Side-chain swaps in a nanobody against formylmethanofuran dehydrogenase subunit G

The target is subunit G of formylmethanofuran dehydrogenase from Methanosarcinaceae: MVKADKKNKKIVQSEKCIGCGICYSVCPVNAKLMKKDDFDPETAELAIRIIDGVAIISDDVCIRCGACSKICPVESLTLVELETATA

The starting nanobody, numbered sequentially rather than by an antibody scheme, is: QLQLVESGGGLVQAGGSLRLSCTASGSIYAAGWFRQGPGKEREFVASINVEVGITYYADSVKGRFTISRDNAKNTLYLQMNSLKSEDTAVYYCAAVEQPYEYSYEMHWGKGTRVTVSS

Co-folded model of the target and the binder:
């Protein structure tokens, strides 16, 4: 697992998502949580959830590693670089 | 190299049932069923996470289809009940093997045809 630079990247989802949940399974944040004895899918601090058939990424929790974008069977998820903020 | 072989497809009357099987040559971490009808894009059907058993279903099949697994046989199943003509498609098994390091790869079977007649 390679640690990503959170400040300059974001996972972006297109309209192609089909709700398959593979990204949920391969997300390293989610995988770590799923191994805990007290795991509860409704309360765990998951980086990816499947809501109403669509993958929802929690920016605050996501480590921006890109695993989900690499595995997505419809290429709905993309790891993109963010513009540098200006004041 | 993970290999997936589907079976169980065939011709069935509307309202009938079929069970599809997918046998994997190695350990599966996450898996699912997809389908592609004539002239359509490939569509998600159902998926399962092997670690915790969480399942997802497409809205069009909820309540009618059930995904399950037999880890001892490395086999994934799709029980299809109350079949409709719109369920006619080639059904594909897809799976992710537990990564060796950070290398994730989706593997696909060759598909099994399901035809639902009126």
């Amino acid at each position: 697992m390679v640690k990503a630079d959170k400040k300059n990247k974001k996972i972006v989802q297109s309209e192609k998502c089909i709700g398959c949940g593979i990204c949920y399974s391969v997300c390293p944040v989610n995988a770590k949580l799923m191994k805990k004895d007290d795991f509860d899918p409704e309360t765990a601090e998951l980086a990816i959830r499947i809501i109403d058939g669509v993958a929802i990424i929690s920016d605050d929790v996501c480590i921006r590693c890109g695993a989900c974008s690499k595995i997505c069977p419809v290429e709905s998820l993309t790891l993109v670089e963010l513009e540098t903020a200006t004041a | 190299q993970l290999q997936l072989v589907e079976s169980g497809g065939g011709l069935v009357q509307a309202g009938g049932s079929l069970r599809l099987s997918c046998t994997a040559s190695g350990s599966i971490y996450a898996a699912g069923w997809f389908r592609q009808g004539p002239g359509k894009e490939r569509e998600f059907v159902a998926s399962i996470n092997v670690e915790v058993g969480i399942t997802y279903y497409a809205d069009s099949v909820k309540g009618r289809f059930t995904i399950s697994r037999d880890n001892a046989k490395n086999t994934l199943y799709l029980q299809m009940n109350s079949l409709k003509s719109e369920d006619t498609a080639v059904y594909y098994c897809a799976a992710v093997e537990q990564p060796y390091e950070y290398s994730y790869e989706m593997h696909w079977g060759k598909g099994t045809r399901v035809t639902v007649s009126s």

All structures and binding effects described here are computed predictions, not laboratory measurements.

1. Q: Does the binder swap S47R raise, lower or preserve binding? A: It lowers predicted binding sharply, so the starting design remains the parent sequence. Binder S47 hydrogen-bonds to the backbone of target C20, whereas the arginine version cannot be placed reliably on the target. A long, charged side chain probably does not fit where a small hydroxyl meets the target's main chain.

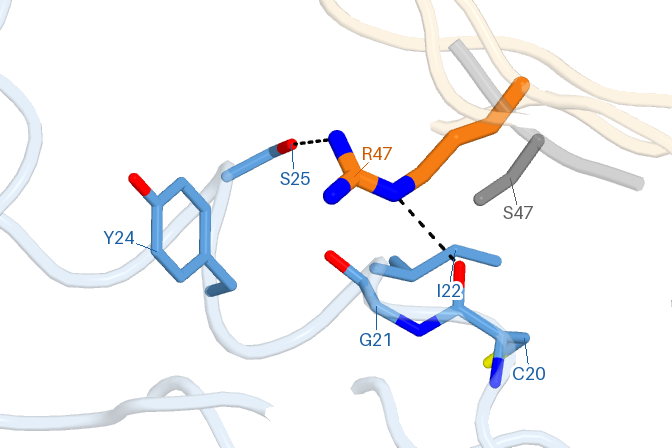
Binder swap S47R beside target C20, G21, I22, Y24 and S25, with the old side chain gray, the new one orange and target residues blue. These views use one predicted model apiece and draw its polar contacts as dashes; a bond that most other predictions lack is treated as absent in the text.

2. Q: Relative to the parent sequence, is the E105Y design a tighter or a looser binder? A: Neither; predicted affinity is about the same, and the swap is dropped. Glutamate and tyrosine both only graze target I71, which suggests that this position lies at the margin of the interface.

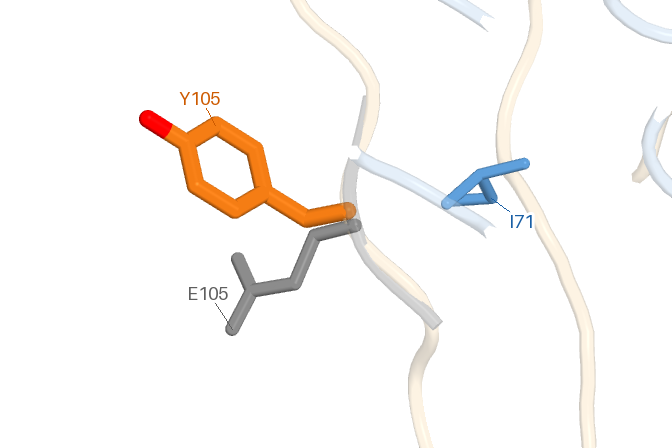
Binder swap E105Y beside target I71.

3. Q: Should the design with Y56S, V96Y and Y104F be considered a downgrade? A: Yes, a large predicted downgrade, and none of the swaps is kept. In the parent sequence, binder Y56 rests on target G21 and I50, and binder V96 on target V26 and I71. Binder Y104 lies against target V26 and A67 and hydrogen-bonds to the V26 backbone. The new design has no dependable binding position. Losing a ring at 56, crowding at 96 or removing the hydroxyl at 104 could each be responsible.

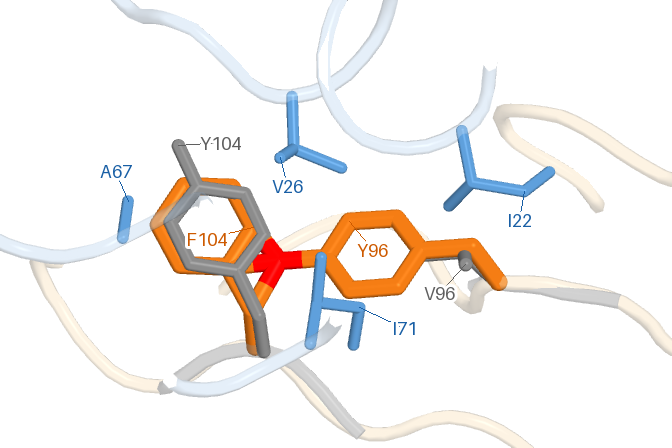
Binder swaps Y104F and V96Y, overlaid on the parent's pose, with target I22, V26, A67 and I71.

4. Q: Does A30N with Y102I retain, exceed or fall short of the parent's binding? A: It falls short in the prediction and is set aside. Binder A30 only brushes target I22 and S25, and binder Y102 has no consistent partner. The new complex is too uncertain for its contacts to explain the loss.

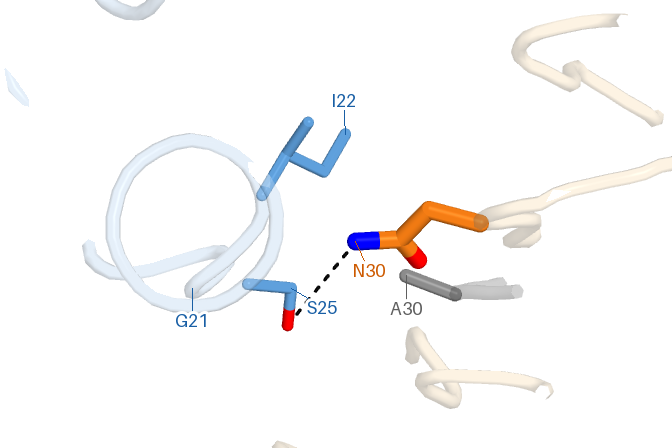
Binder swap A30N beside target G21, I22 and S25.

5. Q: Is Y102F good or bad for binding? A: Neither, as modelled, so the binder keeps Y102. The tyrosine makes no lasting contact and the phenylalanine just reaches target P28, so the hydroxyl appears to matter little here.

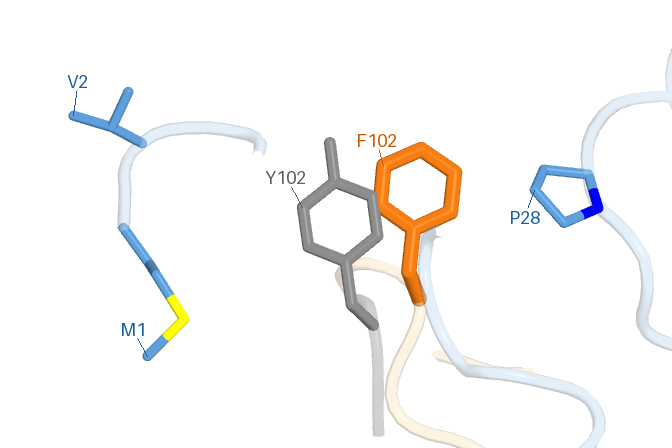
Binder swap Y102F with target M1, V2 and P28.

6. Q: Would A30Y hurt how this binder sticks to the target? A: No, it is predicted to help, and this design becomes the parent sequence. Where alanine skims target I22 and S25, tyrosine lies across C20, G21, I22 and S25 and hydrogen-bonds to the C20 backbone. Filling this space seems to outweigh the loss of contact between binder V96 and target I71, at least in this sequence.

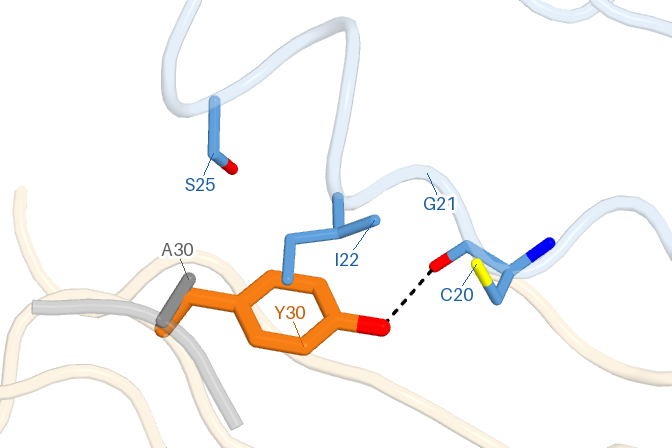
Binder swap A30Y beside target C20, G21, I22 and S25.

7. Q: Do Y30A and V52N together raise, lower or preserve binding? A: They lower computed binding and are discarded. Alanine gives up the tyrosine's hydrogen bond and packing, leaving a faint touch on target S25. Binder V52 sits against target M34 and F39, greasy side chains that the polar asparagine hardly engages. Binder Y29 also loses its hydrogen bond to the target S25 backbone, although binder V96 gains contact with target V26. Either swap could contribute to the decline.

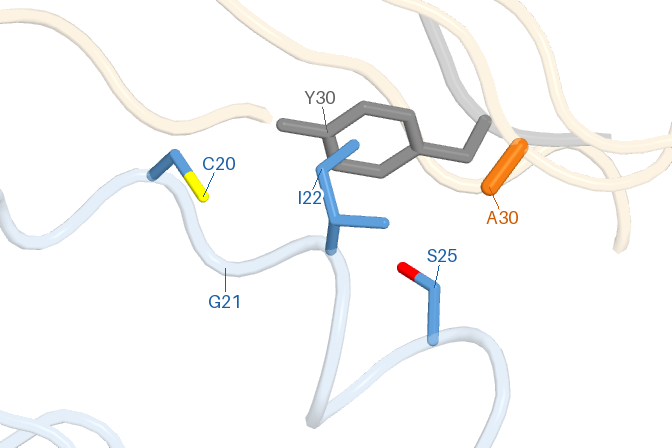
Binder swap Y30A beside target C20, G21, I22 and S25.

8. Q: Is the design with Y29I and Y56F a tighter or a looser binder than the parent sequence? A: Tighter, by prediction, and both swaps carry forward. Binder position 29 trades its packing and backbone hydrogen bond at target S25 for nonpolar contact with target V26. Binder F56 keeps target G21 and I50 and adds C20 and Y24, while binder N49 gains target M34. The ring may settle better into this largely nonpolar patch without its hydroxyl, but this design does not separate the two swaps.

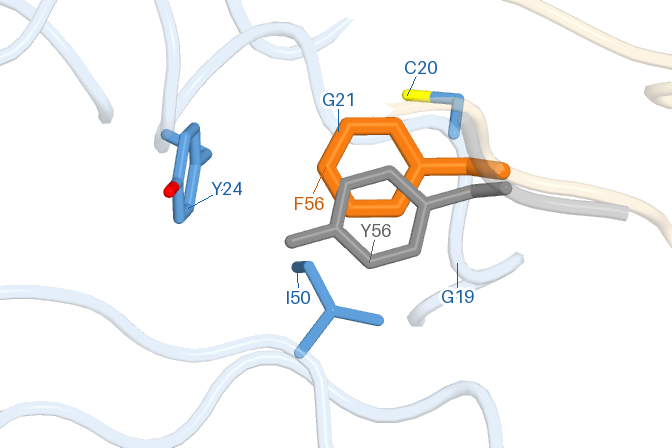
Binder swap Y56F among target G19, C20, G21, Y24 and I50.

9. Q: Should I54V count as a downgrade? A: No, it is essentially a lateral move in predicted binding, and the parent sequence stands. Both side chains meet target Y24 and P41, so isoleucine's extra carbon seems dispensable.

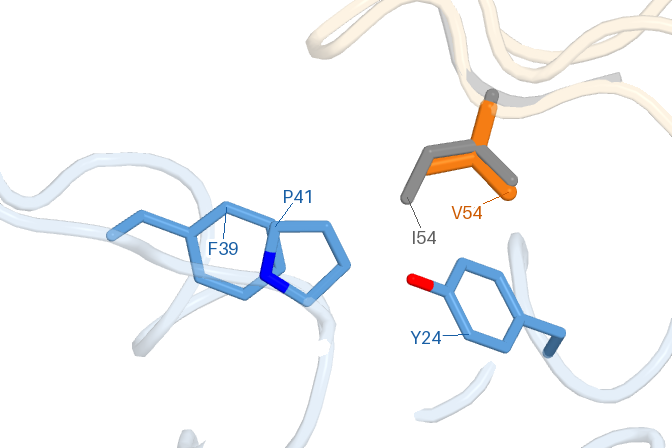
Binder swap I54V beside target Y24, F39 and P41.

10. Q: Does the design with A31G, I54V and P99L retain, exceed or fall short of the parent's binding? A: It is predicted to exceed it and becomes the parent sequence. Binder V54 still meets target Y24 and P41, and binder positions 31 and 99 have no stable target contact before or after. Elsewhere, binder F34 gains target I18 and binder Y102 gains target P28. Since I54V alone is neutral, adding a glycine or removing a proline may let the loops settle differently, though neither change is tested alone.

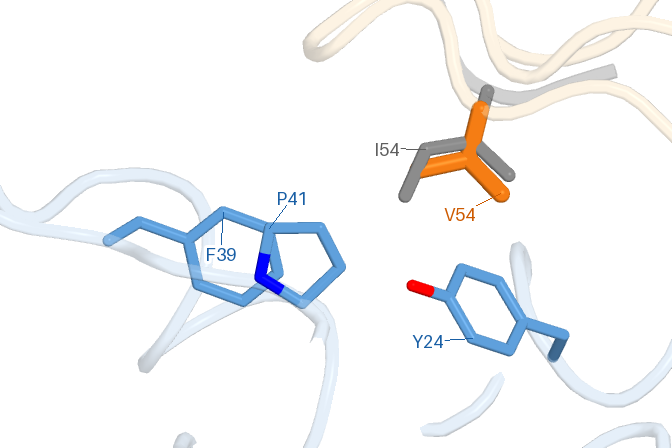
Binder swap I54V with target Y24, F39 and P41.

11. Q: Good or bad for binding: Y30A with F56Y? A: Bad, according to the prediction, so neither is adopted. Binder position 30 again loses its packing and its bond to target C20. The ring at 56 lets go of target Y24, and binder N49 of target M34. New contacts from binder F34 to target P73 and from binder M106 to target I71 apparently do not make up the difference.

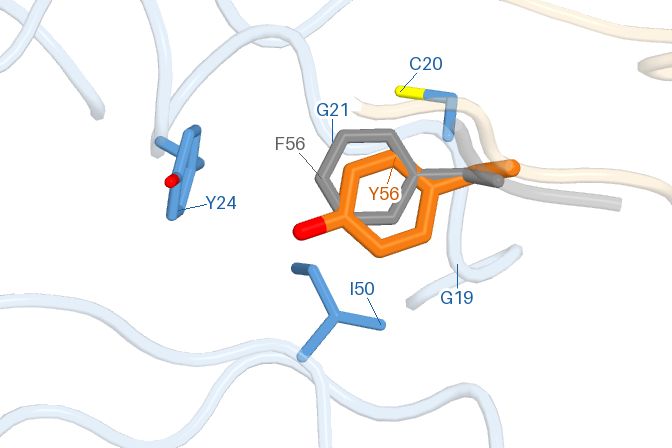
Binder swap F56Y among target G19, C20, G21, Y24 and I50.

12. Q: Would E51M and E105M hurt how the binder sticks? A: No, little effect is expected, and both glutamates stay. Binder E51 only skirts target M34 and K35, while M51 settles against M34. Binder position 105 remains at the edge of target I71. Extra nonpolar surface at these sites brings no evident benefit.

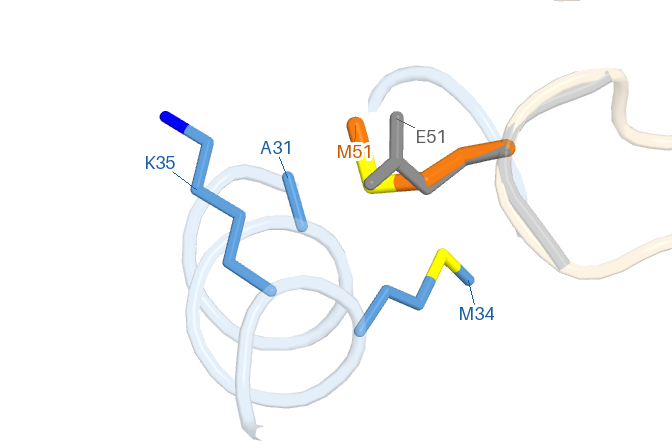
Binder swap E51M beside target A31, M34 and K35.

13. Q: Do Y30L, F56M and Y102W together raise, lower or preserve binding? A: They lower modelled binding greatly, and the parent sequence is unchanged. Binder L30 keeps target I22 and S25 but loses G21 and C20, including the hydrogen bond. Binder M56 loses target Y24, and binder N49 loses target M34. Binder W102 reaches beyond target P28 to I63 and C65, yet that wider contact does not rescue the design. Flat rings at 30 and 56 may fit better than these aliphatic chains, although the tryptophan could carry its own cost.

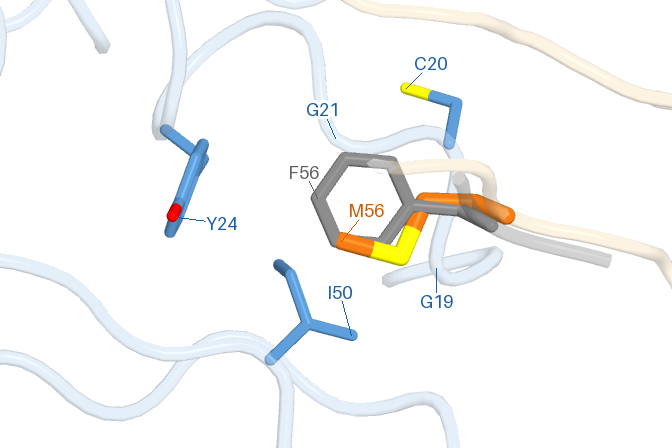
Binder swap F56M among target G19, C20, G21, Y24 and I50.

14. Q: Does Y30W with F56P give a tighter or a looser binder? A: Looser, as computed, and both swaps are dropped. Tryptophan preserves the bond to the target C20 backbone and most of the tyrosine's packing, missing G21. Proline abandons the phenylalanine's patch and only grazes target G19 and C20. Binder N49 also loses target M34, and binder V54 loses target P41. Proline, which is short and constrains the backbone, is the likelier cause.

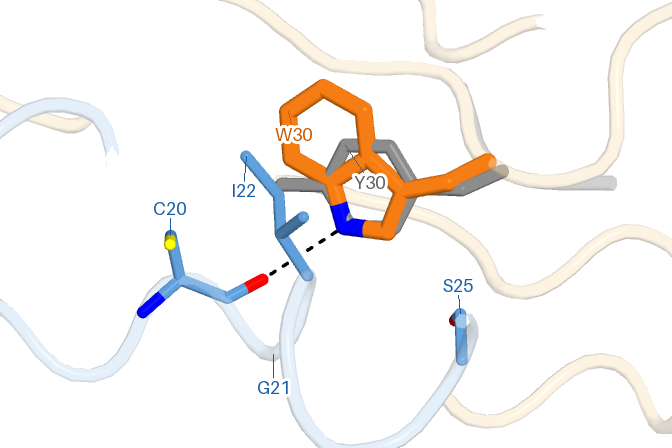
Binder swap Y30W beside target C20, G21, I22 and S25.

15. Q: Should Y30A alone be considered a downgrade? A: No, predicted binding is about level, and the parent sequence keeps Y30. Alanine loses the bond to target C20 and the surrounding packing, but binder F34 gains target P73, and binder V96 and M106 gain target I71, which may compensate. The tyrosine's earlier advantage thus appears to depend on the rest of the sequence. Design 11 differs from this one only by F56Y, which implicates that swap in its loss, at least alongside A30.

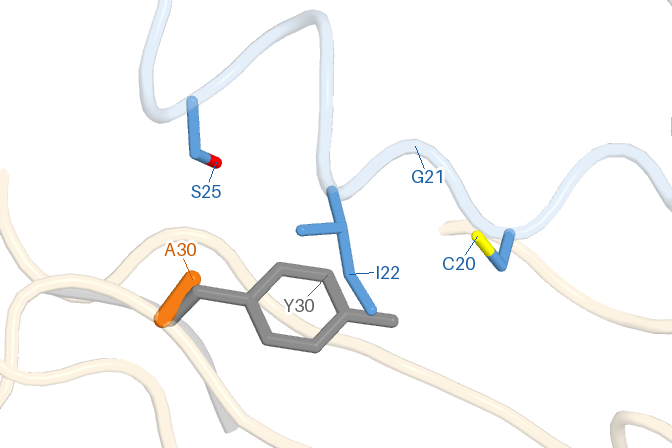
Binder swap Y30A with target C20, G21, I22 and S25.

16. Q: Does V54N retain, exceed or fall short of the parent's binding? A: It is predicted to fall short, so valine stays. Asparagine keeps contact with target Y24 and even hydrogen-bonds to it, but loses target P41. Isoleucine and valine both reach P41 and fare alike, suggesting that nonpolar coverage is worth more here than the added polar bond.

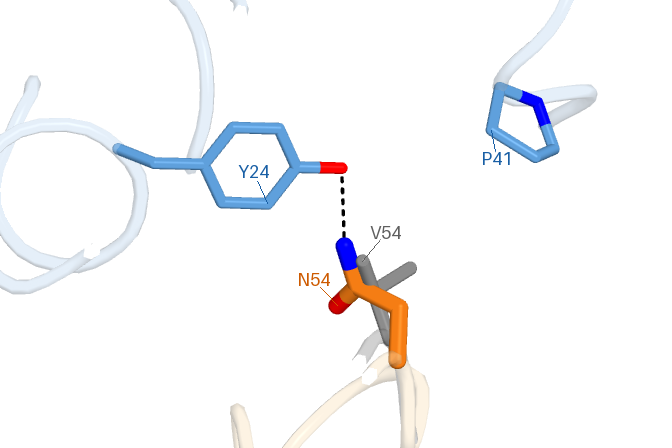
Binder swap V54N beside target Y24 and P41.

The best overall is design 10, carrying Y29I, A30Y, A31G, I54V, Y56F and P99L: QLQLVESGGGLVQAGGSLRLSCTASGSIIYGGWFRQGPGKEREFVASINVEVGVTFYADSVKGRFTISRDNAKNTLYLQMNSLKSEDTAVYYCAAVEQLYEYSYEMHWGKGTRVTVSS

Its predicted binding is far better than that of the start, and its interface is modelled with moderate confidence.

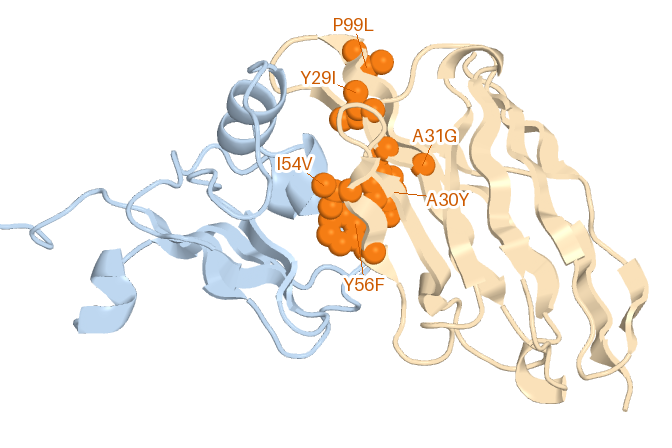
The whole final complex, with the target pale blue, the binder pale orange and side chains that differ from the start as orange spheres.

The predictions favor a largely nonpolar binder surface with a few hydrogen bonds to the target's backbone. They prefer phenylalanine at binder position 56, against target C20, G21, Y24 and I50, and valine or isoleucine at 54, against target Y24 and P41. At 47, a small serine bonded to target C20 does much better than arginine. Tyrosine at 30 bonds to that same backbone and helps initially, although alanine matches it in the final sequence.

Support is less direct for binder I29 and Y104 on target V26, binder V52 on target M34 and F39, binder V96 on target I22, and binder G31 and L99, because these positions change only in combinations. Binder F34 and F44 near target I18, binder N49 at target S25 and binder M106 at target I22 also form the interface but are never varied.

The predictions argue against arginine at binder position 47 and asparagine at 54 and, less certainly, against removing the aromatic ring at 56. They show little to gain from the hydrophobic swaps tried at 51 and 105.